# Mutating a minibinder against a Streptomyces STAS domain-containing protein

The target is a STAS domain-containing protein from Streptomyces, possibly just one domain of it.

Target sequence: MDATKPIVLVIAGHLTPAEVPRFYEELYERLYGELAALPDDFGAAEVICEVGGLVRPNLAAVEVLARLRLDARRRGCRVRLRGAARELRLLLDLVGLGDMAL

Starting binder: MEKLSKEELKKILKRIAKYYEDEGLEKVDNLSDEEIEEIASLAEDYSKEDIIRFLSILKEVVEERRSQ

The two are predicted to dock like this:
């Protein structure tokens, strides 16, 4: 009965600006792997990003999340964040992405 | 280190805020010195080139939001 279960992506560690492109490519491939595992193309899934494991969250983390939001929206998926620390919430709210945080 | 100064960061944040019009500008103008210092710390690893890339993505987010 849980065919509409959200896709969960875990984002953890500390990101530097230099790491953003490679980290995002790996994250994107994980998202597509989850989508390919679905039984059909029955509709857009909701994506939950577990971000409580981010260490010293910074603009690099926000950049990855913003890119994920744009790419997920192109596929009809909504991205929500779980576990966002205060510092991350501050940056998200300032750049208009505060809605993402649960 | 050659990082954005607090004043340069505030100018950049005001550019972002213009996509949200007066409401966004009010948010930036109401930031405390503590919050500005925290944001600068959270951005200290970014070069000016990295900031340009970041702003480009944010412009796309704002444009996408306006078309909702």
């Amino acid at each position: 009965m849980d065919a509409t279960k959200p896709i969960v992506l875990v984002i953890a560690g500390h990101l530097t600006p230099a790491e953003v492109p490679r980290f995002y490519e790996e994250l994107y491939e994980r998202l597509y792997g989850e989508l390919a595992a679905l039984p059909d193309d029955f509709g857009a899934a909701e994506v939950i990003c577990e971000v409580g494991g981010l260490v010293r969250p910074n603009l690099a983390a926000v950049e990855v999340l913003a890119r994920l939001r744009l790419d997920a929206r192109r596929r009809g998926c909504r991205v929500r964040l779980r576990g966002a620390a205060r510092e991350l919430r501050l940056l998200l709210d300032l750049v208009g992405l505060g809605d993402m945080a649960l | 280190m050659e990082k954005l100064s607090k004043e340069e960061l505030k100018k950049i944040l005001k550019r972002i805020a213009k996509y949200y019009e007066d409401e966004g500008l009010e948010k930036v103008d109401n930031l405390s010195d503590e919050e500005i210092e925290e944001i600068a710390s959270l951005a200290e690893d970014y070069s000016k080139e990295d900031i340009i890339r970041f702003l480009s993505i944010l412009k796309e987010v704002v444009e996408e939001r306006r078309s909702q």

All structures and binding outcomes here are computer predictions, not measurements.

## Mutant 1

Mutating the binder's glutamate 38 to aspartate and isoleucine 39 to leucine makes no real difference in silico, so the starting design remains the current lead. On helix 2, the shorter Asp38 keeps the salt bridge to target Arg86. Leu39 still touches target Leu90 and Leu91, though no longer Leu94.

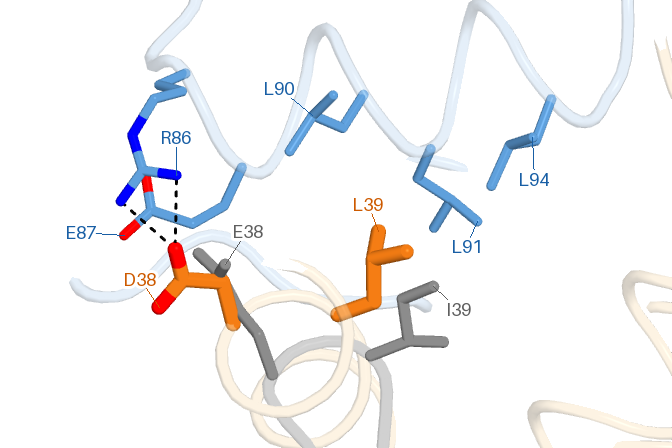
Glutamate 38 to aspartate and isoleucine 39 to leucine (old gray, new orange), beside target Arg86, Leu90 and Leu94 (blue). In every panel, a dashed line is a polar contact in that particular model; only those that persist from model to model count as bonds in the text.

## Mutant 2

With isoleucine 39 to methionine, tyrosine 46 to tryptophan and isoleucine 57 to glutamine, the binder underperforms in silico. No reliable pose emerges. In the current lead, loop residue Tyr46 lies against target Pro17, Leu59 and Ala60 and hydrogen-bonds to Glu63. Tryptophan's bulk and missing hydroxyl may hurt, but so could either other mutation.

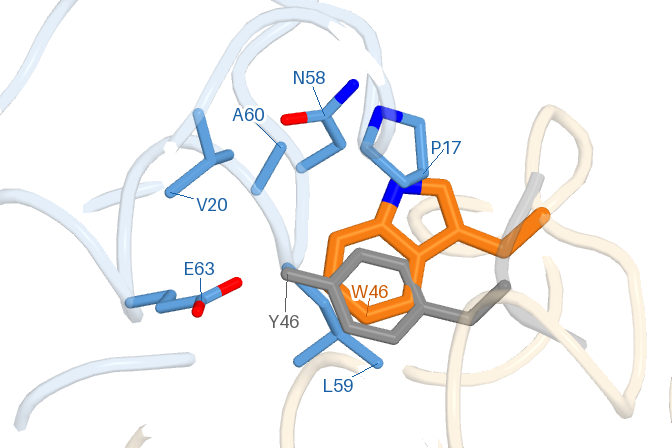
Tyrosine 46 to tryptophan, near target Pro17, Leu59 and Glu63.

## Mutant 3

Leucine 13 to glutamine, leucine 31 to lysine and leucine 42 to glutamate together underperform in silico. The binder's placement is uncertain. Its Leu31 normally covers target Leu94, and its Leu42 meets target Glu87 and Leu91. Charges probably suit this leucine patch poorly, especially an acid beside Glu87.

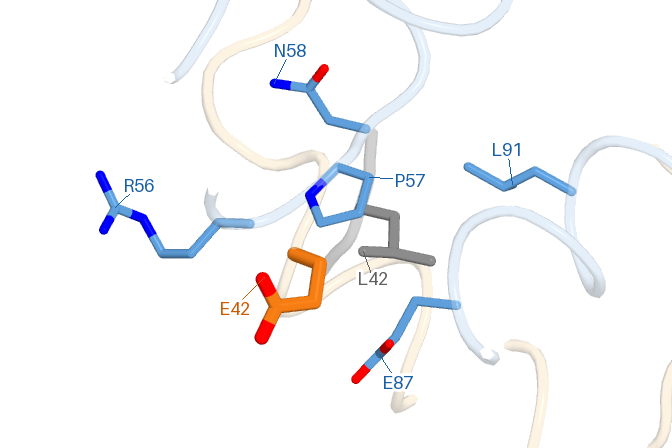
Leucine 42 to glutamate, overlaid on the earlier pose near target Glu87 and Leu91.

## Mutant 4

This mutant pairs leucine 42 to isoleucine with isoleucine 52 to leucine, and it underperforms in silico. It has no trustworthy pose. In the current lead, Ile52 makes no steady contact, whereas Leu42 forms a backbone hydrogen bond with target Leu59. Branching next to the backbone might disturb that fit.

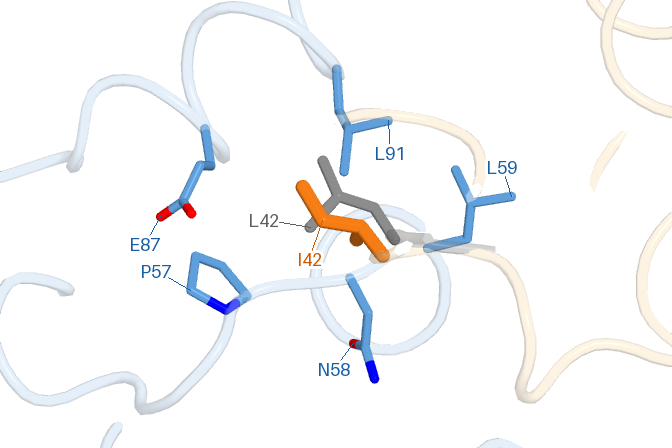
Leucine 42 to isoleucine, beside target Leu59, Glu87 and Leu91.

## Mutant 5

Combining tyrosine 20 to threonine, arginine 53 to lysine and isoleucine 57 to tryptophan underperforms in silico. Without a dependable pose, the cause stays open. All three original residues touch the target: Tyr20 hydrogen-bonds to its Val95 backbone, Arg53 pairs with its Glu63, and Ile57 rests on its Glu63, Ala66 and Arg67.

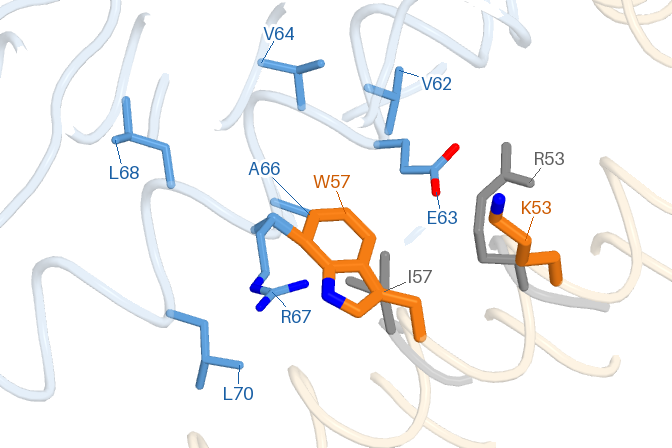
Isoleucine 57 to tryptophan and arginine 53 to lysine, facing target Glu63, Ala66 and Arg67.

## Mutant 6

Alanine 17 to valine, leucine 42 to isoleucine and aspartate 45 to glutamate give a binder that underperforms in silico. Its contacts are unresolved. Originally, binder Asp45 touches target Pro17, while binder Ala17 has no steady partner. Both mutants carrying Ile42 lose ground, which casts suspicion on it without isolating it.

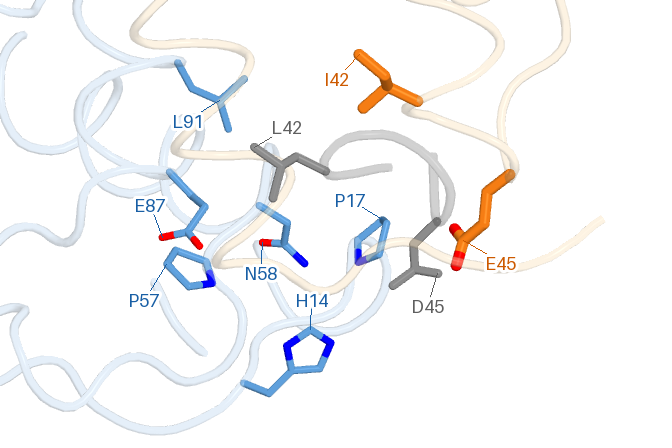
Leucine 42 to isoleucine and aspartate 45 to glutamate, overlaid on the earlier pose near target Pro17, Asn58 and Leu91.

## Mutant 7

Valine 28 to lysine plus valine 61 to leucine roughly ties the current lead in silico, and neither is kept. On helix 3, Leu61 retains target Leu70 and adds Leu97. Meanwhile, binder loop residues Lys27 and Leu31 lose target Asp93 and Leu94 respectively, perhaps cancelling the gain.

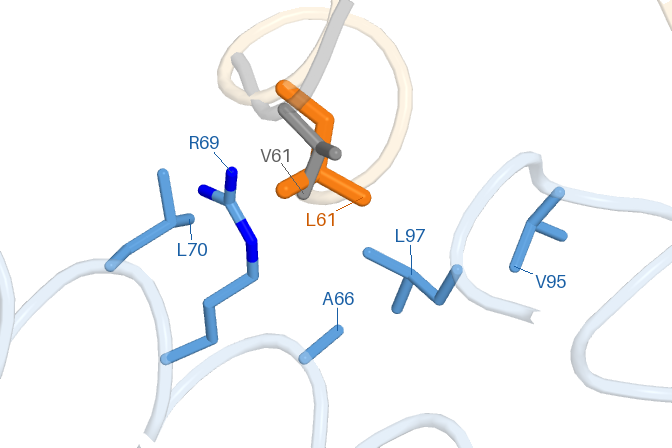
Valine 61 to leucine, beside target Leu70 and Leu97.

## Mutant 8

Carrying isoleucine 51 to phenylalanine, isoleucine 57 to leucine and arginine 65 to lysine, this mutant outperforms in silico and becomes the current lead. All three sit on helix 3. Where Ile51 only grazes target Leu59, the larger Phe51 presses against it, plausibly burying more hydrophobic surface. Leu57 keeps its predecessor's partners. Lys65 loses a salt bridge to target Asp99 but preserves the hydrogen bond to the target's Gly96 backbone. The individual contributions cannot be separated.

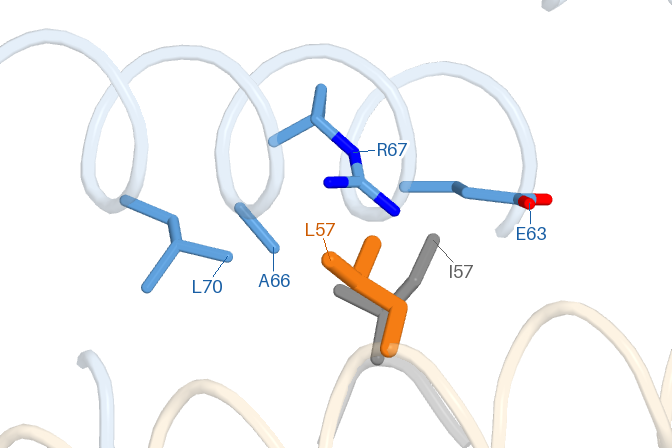
Isoleucine 57 to leucine, facing target Glu63, Ala66 and Arg67.

## Mutant 9

Tyrosine 46 to tryptophan, phenylalanine 51 to leucine and glutamate 64 to leucine underperform by a wide margin in silico. The pose shifts. Trp46 retains only target Leu59, Leu51 has no steady contact, and Leu64 cannot form the salt bridge to target Arg73. Any of these losses could matter.

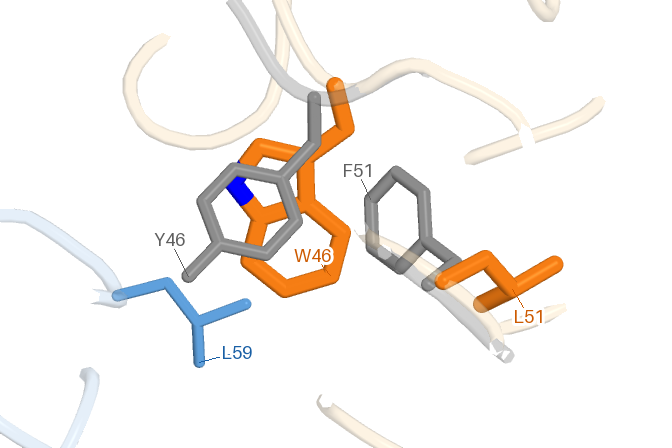
Tyrosine 46 to tryptophan and phenylalanine 51 to leucine near target Leu59, with the old binder overlaid on the new pose.

## Mutant 10

With isoleucine 39 to leucine and glutamate 64 to arginine, the binder heavily underperforms in silico. No convincing complex forms. Leu39, facing the target's leucine patch, is tolerated in mutant 1, so Arg64 is the likelier cause: it replaces the partner of target Arg73 with a like charge.

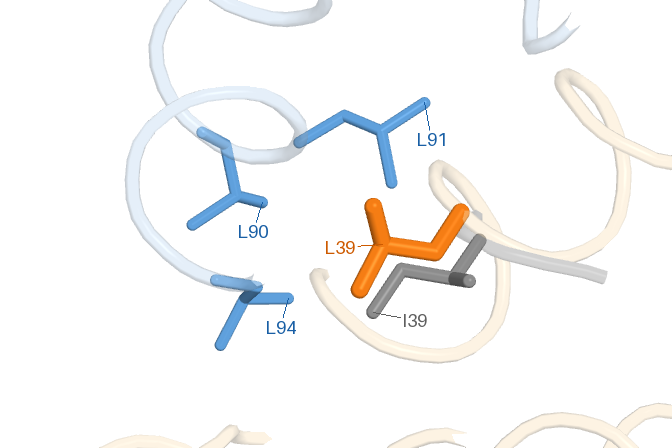
Isoleucine 39 to leucine, beside target Leu90, Leu91 and Leu94.

## Mutant 11

Arginine 53 to phenylalanine with phenylalanine 54 to asparagine greatly underperforms in silico. The pose is unreliable, leaving only the old contacts as clues. Binder Arg53 pairs with target Glu63, and binder Phe54 spans target Leu59, Val62, Glu63 and Val95. Removing the charge and making a central hydrophobic residue polar could both be costly.

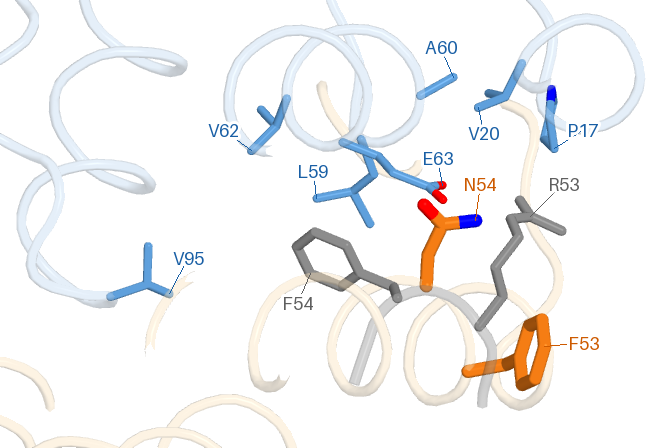
Arginine 53 to phenylalanine and phenylalanine 54 to asparagine, near target Leu59, Glu63 and Val95.

## Mutant 12

Tyrosine 20 to histidine and glutamate 60 to lysine leave performance about level in silico, and the current lead stands. His20 keeps target Gly96 but loses Val95. Lys60 still leans on target Leu70 but gives up the salt bridge to Arg74. Those lost interactions therefore look dispensable.

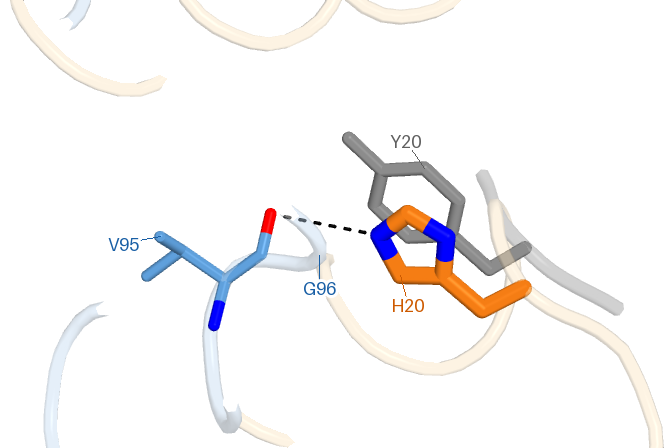
Tyrosine 20 to histidine, beside target Val95 and Gly96.

## Mutant 13

Leucine 42 to methionine and alanine 43 to methionine outperform the current lead in silico, and both are carried forward. Met42 preserves the backbone bond to target Leu59 and the contacts with Glu87 and Leu91, while adding Asn58. Met43 offers target Leu59 a larger side chain. An unbranched, flexible residue may fit position 42 better than isoleucine or glutamate, though either methionine could supply the gain.

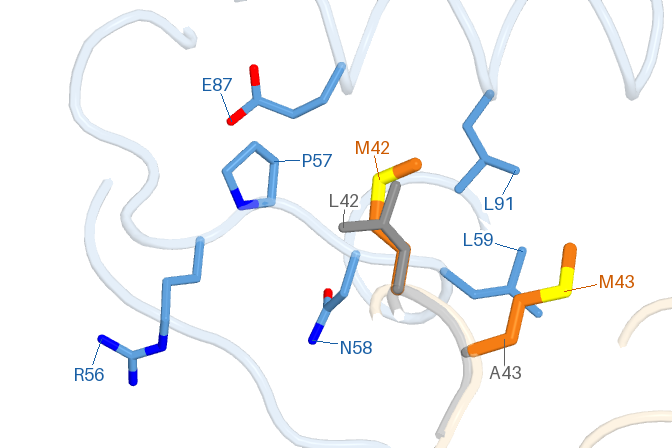
Leucine 42 to methionine and alanine 43 to methionine, around target Asn58, Leu59 and Leu91.

## Mutant 14

The mutant with isoleucine 39 to methionine and leucine 57 to glutamate underperforms in silico. Met39 adds contact with target Leu91. Glu57 gains a salt bridge to target Arg67, but loses Ala66 and sits near negatively charged Glu63. Repulsion and lost hydrophobic packing may outweigh the new pairing.

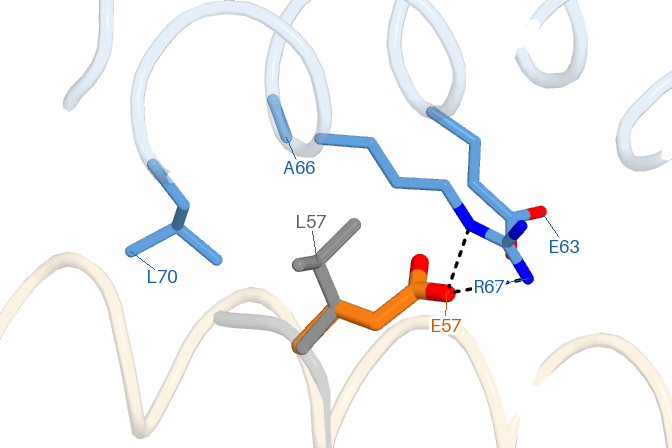
Leucine 57 to glutamate, near target Glu63, Ala66 and Arg67.

## Mutant 15

Together, leucine 13 to isoleucine and glutamate 38 to isoleucine outperform in silico and join the current lead. On helix 1, Ile13 now reaches target Leu94. Ile38 trades the salt bridge to target Arg86 for packing against Glu87 and Leu90. Better coverage of the leucine patch is a plausible shared explanation.

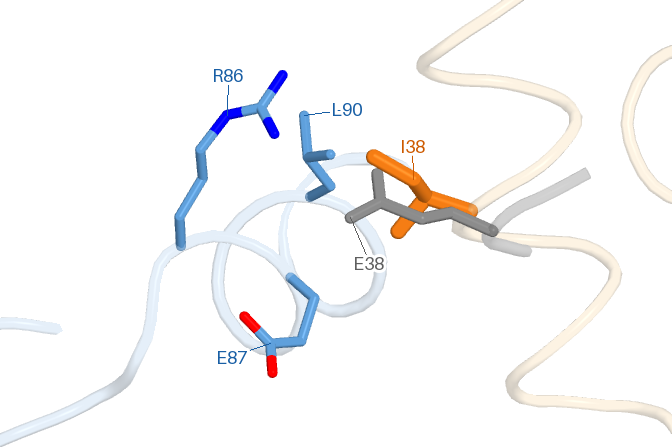
Glutamate 38 to isoleucine, beside target Arg86, Glu87 and Leu90.

## Mutant 16

Leucine 25 to serine, phenylalanine 51 to valine and lysine 65 to arginine underperform sharply in silico. Position 25 has no steady target contact either way. Val51 falls short of target Leu59, Arg65 only brushes target Gly96, and binder Met42 loses its backbone bond. As in mutant 9, shrinking position 51 accompanies a large drop.

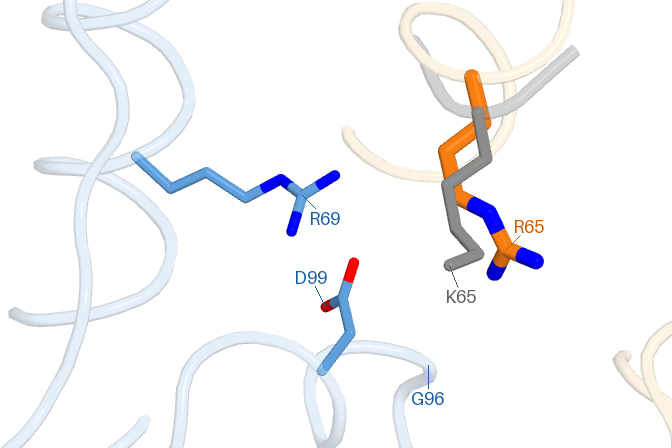
Lysine 65 to arginine, near target Arg69, Gly96 and Asp99.

## What the predictions favor

The best design is mutant 15, which includes the mutations from mutants 8 and 13 and far outperforms the start in silico.

Final binder: MEKLSKEELKKIIKRIAKYYEDEGLEKVDNLSDEEIEIIASMMEDYSKEDFIRFLSLLKEVVEEKRSQ

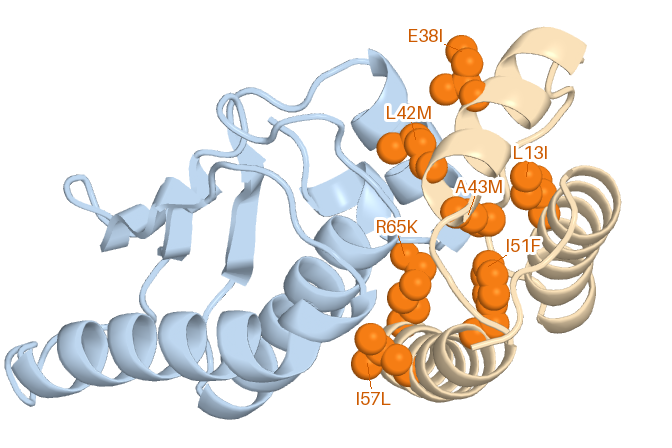
The final complex, with the target pale blue, the binder pale orange and side chains differing from the start as orange spheres.

The predictions favor hydrophobic coverage of two target areas, although no mutation is tested alone. Around target Leu59, they prefer binder methionines at 42 and 43, an intact backbone bond at 42, and the aromatic Tyr46, Phe51 and Phe54. Over target Leu90 and Leu94, they prefer binder isoleucines at 13, 38 and 39.

Along binder helix 3, the favored pattern is Arg53 opposite target Glu63, nonpolar Leu57 against target Ala66, Glu64 beside target Arg69 and Arg73, and Lys65 at the target's Gly96 backbone. Binder positions 20 and 60 appear more forgiving.

For predicted binding, avoid isoleucine or glutamate at 42, tryptophan at 46, smaller residues at 51, polar ones at 54 or 57, and removing the acid at 64.